# Nanobody replacements against an XRE-family regulator

The target was a transcriptional regulator with an XRE-family HTH domain, from Litorivivens.

Target sequence: MNQKVKATKSERAAVVAEAVLETAHLLGMKDKTLAEVLGLSPGMVSNLRHGKAELEEGKHPFEMAVALIRIYRSLAGIVGLQEKHLRGWFNAHNADLGAVPAELVRKPQGLFTTLTYLDSHRAII

Starting nanobody, numbered sequentially along the chain: EVQLVESGGGVVQPGGSLRLSCVASRISVSRRRMAWYRQTPGNQRDWLATILPDGELGYADSVKGRFTVSRDNAKNTVYLQMNSLRPEDTALYYCRDIDYSYWGQGTLVTVSS

Computed backbone of the complex, before any changes:
Amino acid sequence: MNQKVKATKSERAAVVAEAVLETAHLLGMKDKTLAEVLGLSPGMVSNLRHGKAELEEGKHPFEMAVALIRIYRSLAGIVGLQEKHLRGWFNAHNADLGAVPAELVRKPQGLFTTLTYLDSHRAII
Amino acid sequence: EVQLVESGGGVVQPGGSLRLSCVASRISVSRRRMAWYRQTPGNQRDWLATILPDGELGYADSVKGRFTVSRDNAKNTVYLQMNSLRPEDTALYYCRDIDYSYWGQGTLVTVSS
């Protein structure tokens, strides 16, 4: 009587890796920038894309990936799913933030500031 | 659930060729990041090759030029063509959807004179 093994940490890490790679694509983020956001080398981002390496739940790169995914989701709730609108907001100077969001996310403080900003500005129904 | 069944392993002489197959169910191999790995006793699984949905290919240095990954979407199958086989290629070979952590039983390749 063996049940199928539930993929807990490994499965969640794989889902997050897939999601953050798609997020970076949708935001027009190059591998170098994504690597900086995650605290990884650009080679490691390529390794994640090809399945040579995995994220680890509970480690810094995983936590940064989750934050970036949340930024995308909050942003899409405000500007919609079209790449030009997502990239337009992400790369333009934001007066409330006093910076370009694409530059802010390169460091953990700016990443979470951007996330908090977007969460507070999602559509209210 | 996703099921991946590897086959095509066997015994070959050095310099020989084999083609491994990975038949998928409940996913479309054309839309998934699909990869091949191998494992020798007492060692971790090594990544070998990847085919991405857009057709981009990636290869480990140890197999570049000798192995080719491909897919047949109509048969929902991923292939690993292995040429110029060497004794160090002897291993258990696995196919994987990178975004799914299940590891099947694999298919054994033995390269010996």
């Amino acid at each position: 009587m063996n049940q199928k093994v539930k993929a807990t940490k490994s499965e969640r890490a794989a889902v997050v890796a897939e999601a953050v790679l798609e997020t970076a694509h949708l935001l027009g983020m190059k591998d170098k920038t994504l690597a900086e956001v995650l605290g990884l080398s650009p080679g490691m981002v390529s390794n994640l894309r090809h399945g040579k390496a995995e994220l680890e739940e509970g480690k810094h790169p995983f936590e940064m990936a989750v934050a970036l995914i949340r930024i995308y989701r909050s942003l899409a709730g405000i500007v919609g799913l079209q790449e030009k609108h997502l990239r337009g907001w992400f790369n333009a100077h934001n007066a409330d933030l006093g910076a370009v969001p694409a530059e802010l996310v390169r460091k953990p403080q700016g990443l979470f500031t951007t996330l908090t900003y977007l969460d507070s500005h999602r559509a209210i129904i | 659930e996703v099921q991946l069944v590897e086959s095509g392993g066997g015994v070959v002489q050095p310099g020989g060729s084999l083609r491994l197959s990975c038949v998928a169910s409940r996913i479309s191999v054309s839309r998934r990041r699909m990869a091949w790995y191998r494992q020798t006793p007492g060692n971790q699984r090594d990544w070998l090759a990847t085919i991405l949905p857009d057709g981009e290919l990636g290869y480990a240095d140890s197999v570049k030029g000798r192995f080719t990954v491909s897919r047949d979407n109509a048969k929902n199958t991923v292939y690993l063509q292995m040429n110029s086989l060497r004794p160090e290629d002897t291993a258990l070979y696995y196919c994987r959807d990178i975004d799914y952590s299940y590891w099947g039983q694999g298919t054994l390749v033995t390269v010996s004179s």

All structures and outcomes here were computed, and none was confirmed by experiment.

## G58M and S101H

The predicted affinity with G58M and S101H roughly equaled that of the starting binder, which was kept. In CDR2, M58 rested against target H50, which glycine had only grazed. In CDR3, H101 traded serine's contact with target S10 for E11, A14 and V15. However, binder W47 and L52 lost their packing against target H50 and R49, respectively, perhaps cancelling any gain.

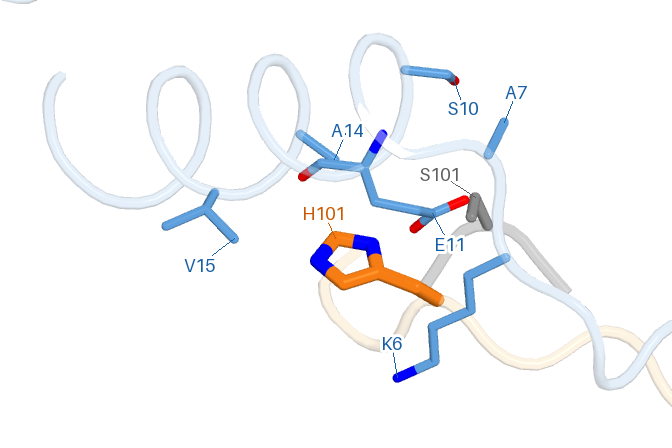
S101H near target S10, E11, A14 and V15, with the old side chain gray, the new one orange and target residues blue. Throughout, dashed lines are the polar contacts of just the one model drawn; the discussion ignores those that don't recur across predictions.

## R96K and D99E

The R96K and D99E variant was predicted to be far less able to bind, and had no reliable pose. In CDR3, R96 had formed a salt bridge with target E54, while D99 lay against the like-charged target E18. Lysine may have bridged less well, or glutamate may have pressed the repulsion closer.

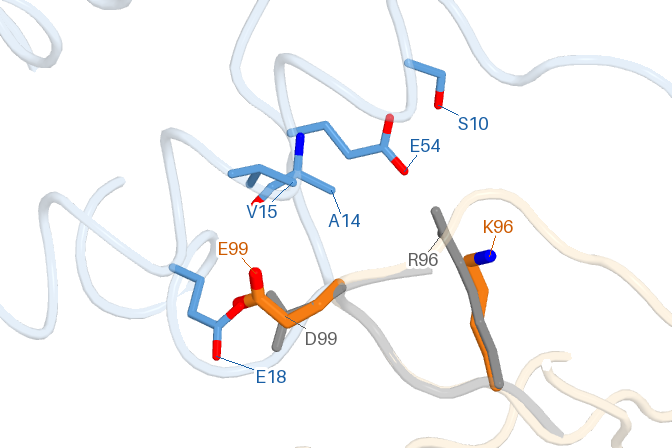
R96K and D99E overlaid on the earlier pose, with target A14, V15, E18 and E54.

## R33S and D99S

R33S and D99S yielded a much looser predicted binder, with no dependable placement. R33, in CDR1, had hydrogen-bonded to the backbone of target L48 and R49, which serine was probably too short to reach. That loss could have outweighed any relief from removing the charge beside target E18.

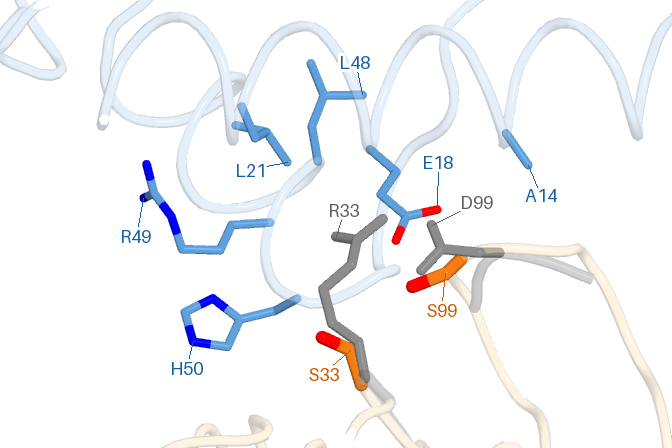
R33S and D99S overlaid on the earlier pose, with target E18, L48 and R49.

## R96K and I98S

Relative to the starting binder, R96K and I98S made the predicted interaction far weaker and its geometry uncertain. I98, in CDR3, had lain against target H50 and G51, and a small polar serine offered less surface for that job. The bridge partner of target E54 also changed, so either replacement could have been responsible.

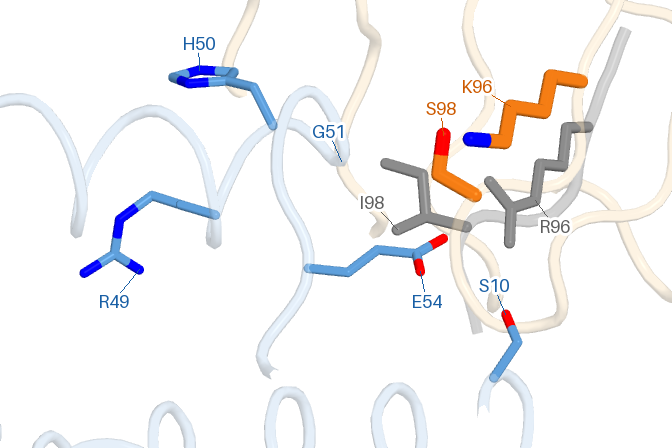
R96K and I98S with target H50, G51 and E54.

## R96K and S101G

Once R96K and S101G were made, the predicted interaction was undermined, and no trustworthy pose emerged. Glycine removed the side chain that had touched target S10. All three designs containing R96K had lost ground, suggesting that target E54 preferred arginine's broad guanidinium group, although R96K was never tested alone.

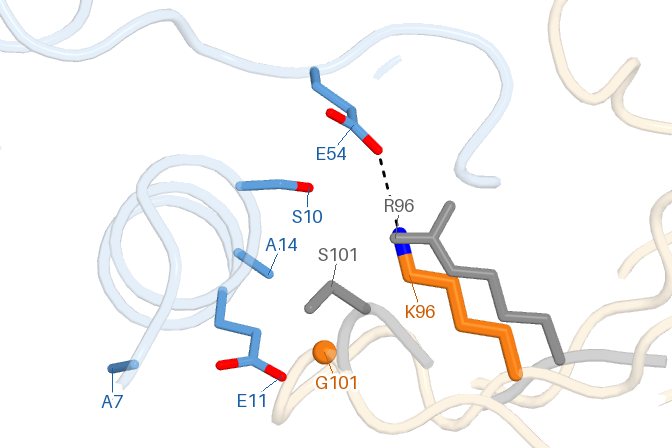
R96K and S101G with target S10, E11 and E54.

## I98L

The predicted effect of I98L on binding was favorable, and this became the best design so far. Leucine touched the same target residues, H50 and G51, while binder R32 lost its salt bridge to target E18. These contacts did not explain the gain, though branching farther from the backbone may have given a better fit.

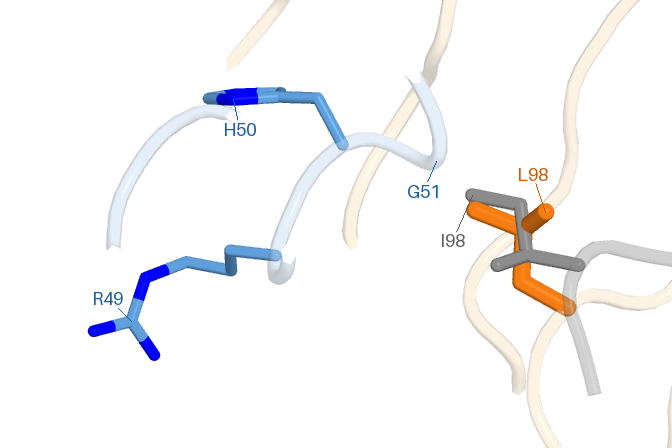
I98L with target R49, H50 and G51.

## L98A

The predicted affinity with L98A trailed that of the best design so far by a wide margin, and the binder had no convincing placement. This single replacement suggested that a methyl group was too small to cover target H50 and G51.

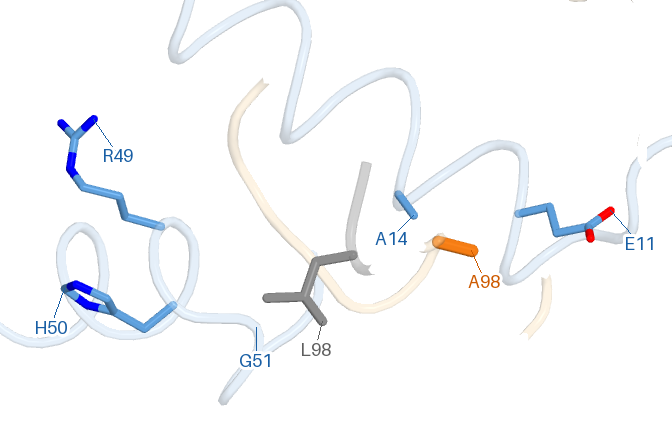
L98A with target R49, H50 and G51.

## L98Y and Y100K

L98Y with Y100K was expected to leave the binder much less able to bind, and the pose was unresolved. Tyrosine may have crowded target H50 and G51, while lysine removed the CDR3 ring that had rested on target V15. The two effects could not be separated.

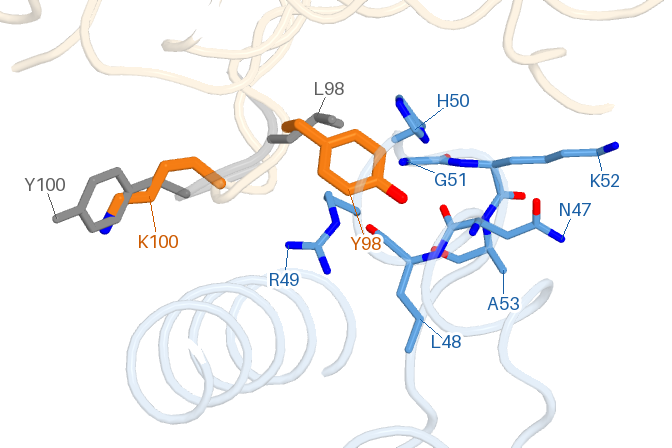
L98Y and Y100K overlaid on the earlier pose, with target R49, H50, G51 and K52.

## G58D and L98M

G58D and L98M gave a far looser predicted binder, without a reliable pose. Aspartate added bulk and charge where glycine had skimmed target H50. Methionine kept position 98 hydrophobic but lacked leucine's branched shape against target H50 and G51. Either change might have disturbed this patch.

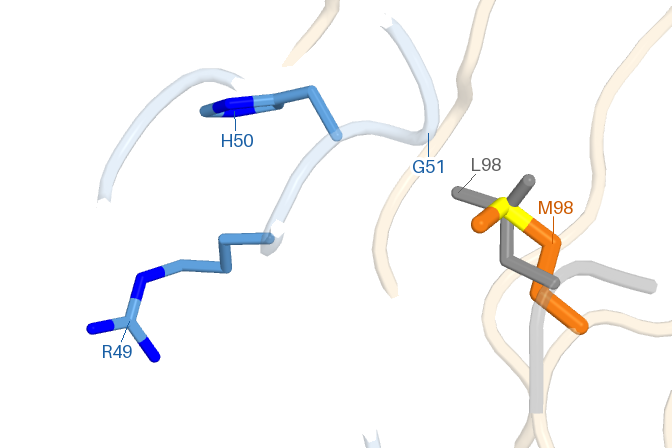
L98M with target R49, H50 and G51.

## L98I and D99N

Relative to the best design so far, L98I and D99N made the predicted interaction weaker. N99 replaced the repulsion at target E18 with a hydrogen bond, and the backbone of binder S101 gained one to target E11. I98 still touched target H50 and G51, but undoing the earlier leucine replacement may have cost more than those bonds returned.

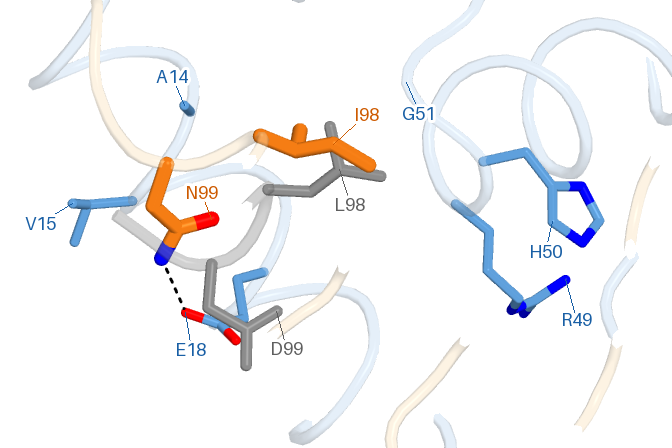
L98I and D99N with target E18, H50 and G51.

## G58D

Once G58D was made alone, the predicted interaction was severely undermined, leaving no credible pose. In this background, a carboxylate in place of glycine beside target H50 was apparently hard to accommodate. The earlier loss with G58D and L98M therefore said little about methionine.

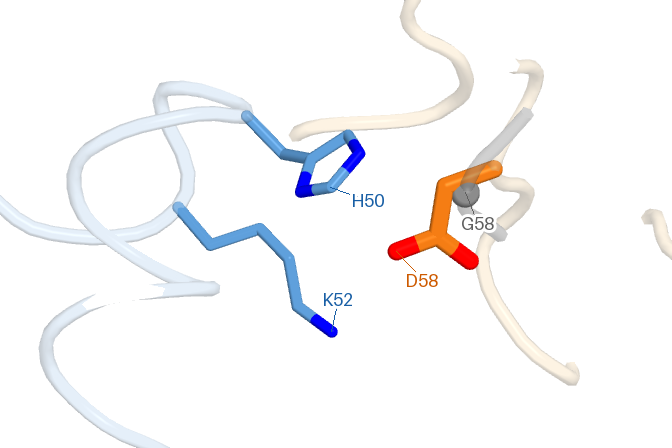
G58D with target H50 and K52.

## D99V and S101E

The predicted effect of D99V and S101E was about neutral, and neither was carried forward. V99 lay against target E18 without aspartate's repulsion. E101 exchanged serine's contact with target E11 for packing and a hydrogen bond at S10, but approached the like-charged target E54. One repulsion may simply have replaced another.

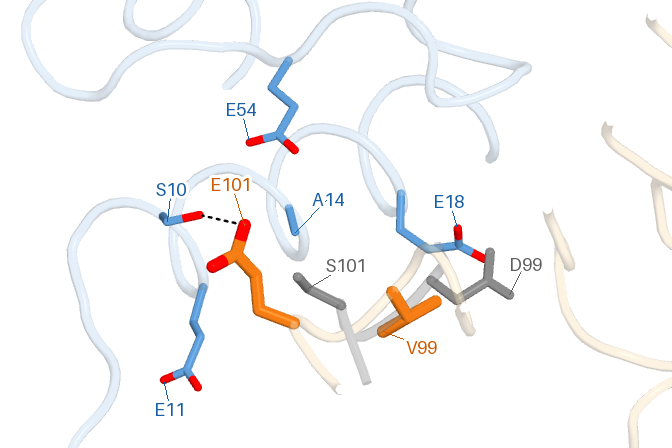
D99V and S101E with target S10, E11, E18 and E54.

## L57T and S101R

The predicted affinity with L57T and S101R fell far below that of the best design so far, and the pose was uncertain. L57, in CDR2, had only brushed target H50, while S101 had touched target E11. Arginine might have been expected to suit that glutamate, so the old contacts offered no clear explanation.

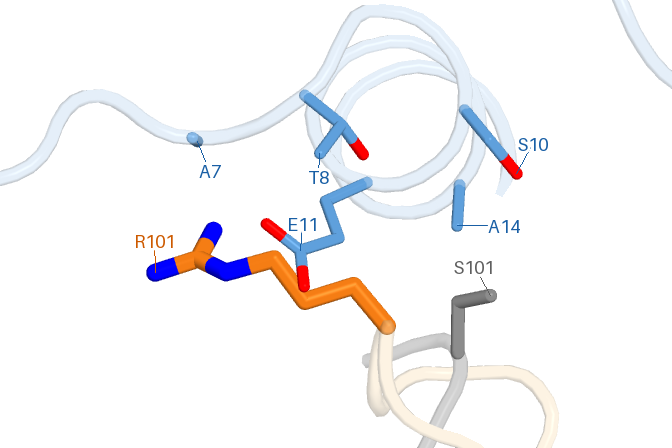
S101R overlaid on the earlier pose, with target S10, E11 and A14.

## L57F and L98F

The L57F and L98F variant was predicted to be far less able to bind, with no settled placement. Both leucines had been near target H50, L57 marginally and L98 packed against it and G51. A rigid ring at either position may have fitted poorly.

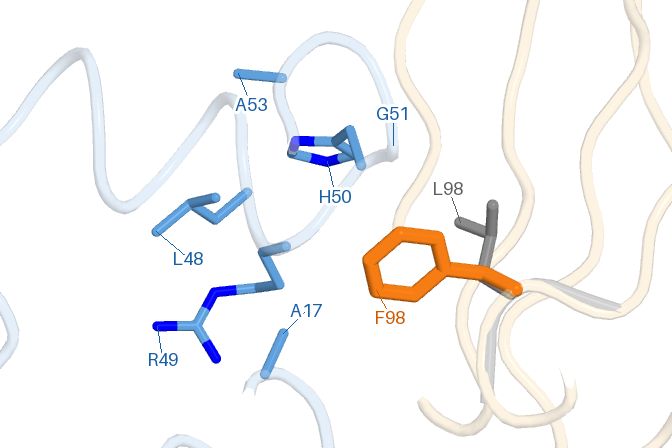
L98F overlaid on the earlier pose, with target R49, H50 and G51.

## L98F and S101D

L98F and S101D yielded a much looser predicted binder, again lacking a dependable pose. Aspartate put negative charge where serine had touched target E11. This was also the third loss with an aromatic residue at position 98, hinting at limited room by target H50 and G51, although each ring came with another replacement.

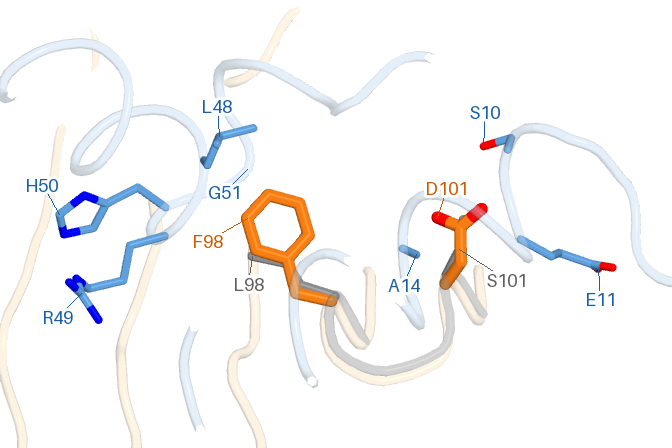
L98F and S101D overlaid on the earlier pose, with target E11, H50 and G51.

## P53K and G58D

Relative to the best design so far, P53K and G58D made the predicted interaction stronger, and both were carried forward. In CDR2, P53 had made no consistent target contact, whereas K53 formed a salt bridge with target E18. D58 bridged to target K52 and packed against target H50, which binder W47 no longer packed against.

Because G58D alone had fared so badly, adding P53K made the difference. The new bridge, or the backbone freedom gained by removing proline, may have let the loop accommodate aspartate. P53K was not tested alone.

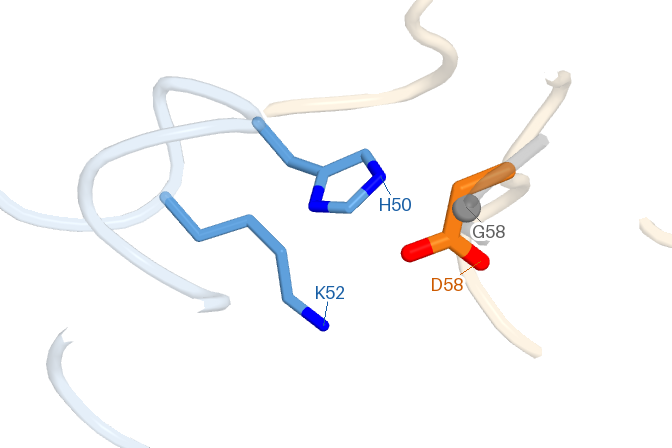
G58D with target H50 and K52.

## D99S and Y100R

Once D99S and Y100R were made, the predicted interaction was strengthened, and both were kept. S99 still lay against target E18, but offered a hydrogen bond in place of a like charge. R100 preserved tyrosine's contact with target V15, and binder R33 gained packing against target R49. Less negative charge near this acidic helix plausibly helped, though neither replacement was isolated. The earlier loss with R33S and D99S now pointed more toward R33S.

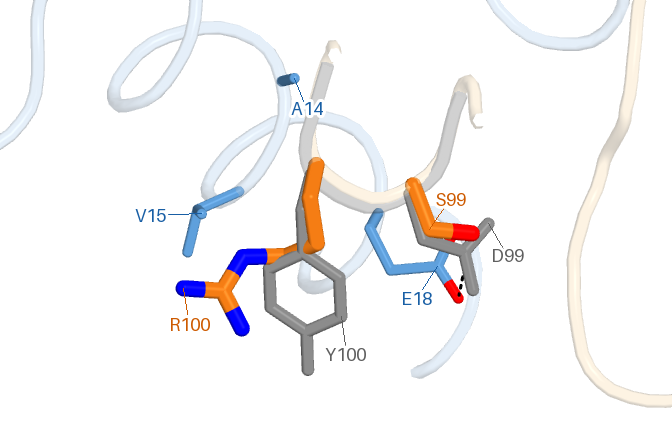
D99S and Y100R with target A14, V15 and E18.

## The final design

The best design overall carried P53K, G58D, I98L, D99S and Y100R. It was predicted to bind far better than the starting nanobody, through a confidently modelled interface.

Final sequence: EVQLVESGGGVVQPGGSLRLSCVASRISVSRRRMAWYRQTPGNQRDWLATILKDGELDYADSVKGRFTVSRDNAKNTVYLQMNSLRPEDTALYYCRDLSRSYWGQGTLVTVSS

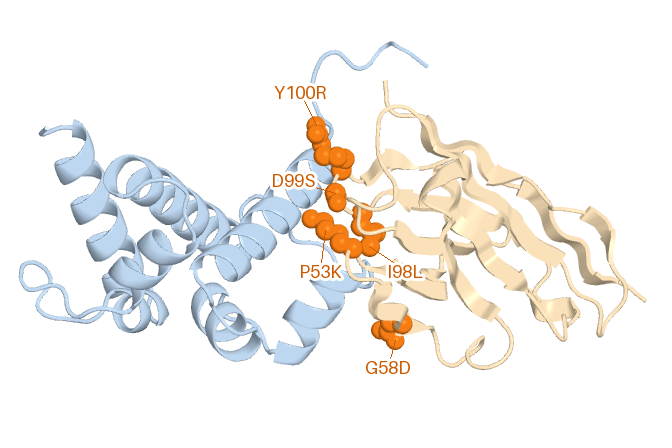
The final complex, with the target pale blue, the binder pale orange and side chains that differ from the start as orange spheres.

## What this target wants from a binder

The predictions favored close coverage of target L48 through K52. Binder R33, Y37, W47 and T50 hydrogen-bonded to the backbone there, while L52 packed against target R49 and H50, and E56 hydrogen-bonded to target H50. Position 98 did best with leucine against target H50 and G51. Isoleucine was poorer and alanine far poorer, and aromatic rings appeared only in losing pairs.

Around that patch, the predictions favored complementary charge and hydrogen-bond donors. Target E18 was met by binder R33, K53 and S99, and target E54 by binder R96. Binder D58 paired with target K52, but was favorable only alongside K53. Binder R100 covered target V15, while position 101 did no better than with serine beside target S10 and E11.

The predictions argued against shrinking L98 or introducing D58 alone. More tentatively, since the evidence came from paired replacements, they discouraged replacing R33 or R96 and placing acidic side chains beside the target's glutamates.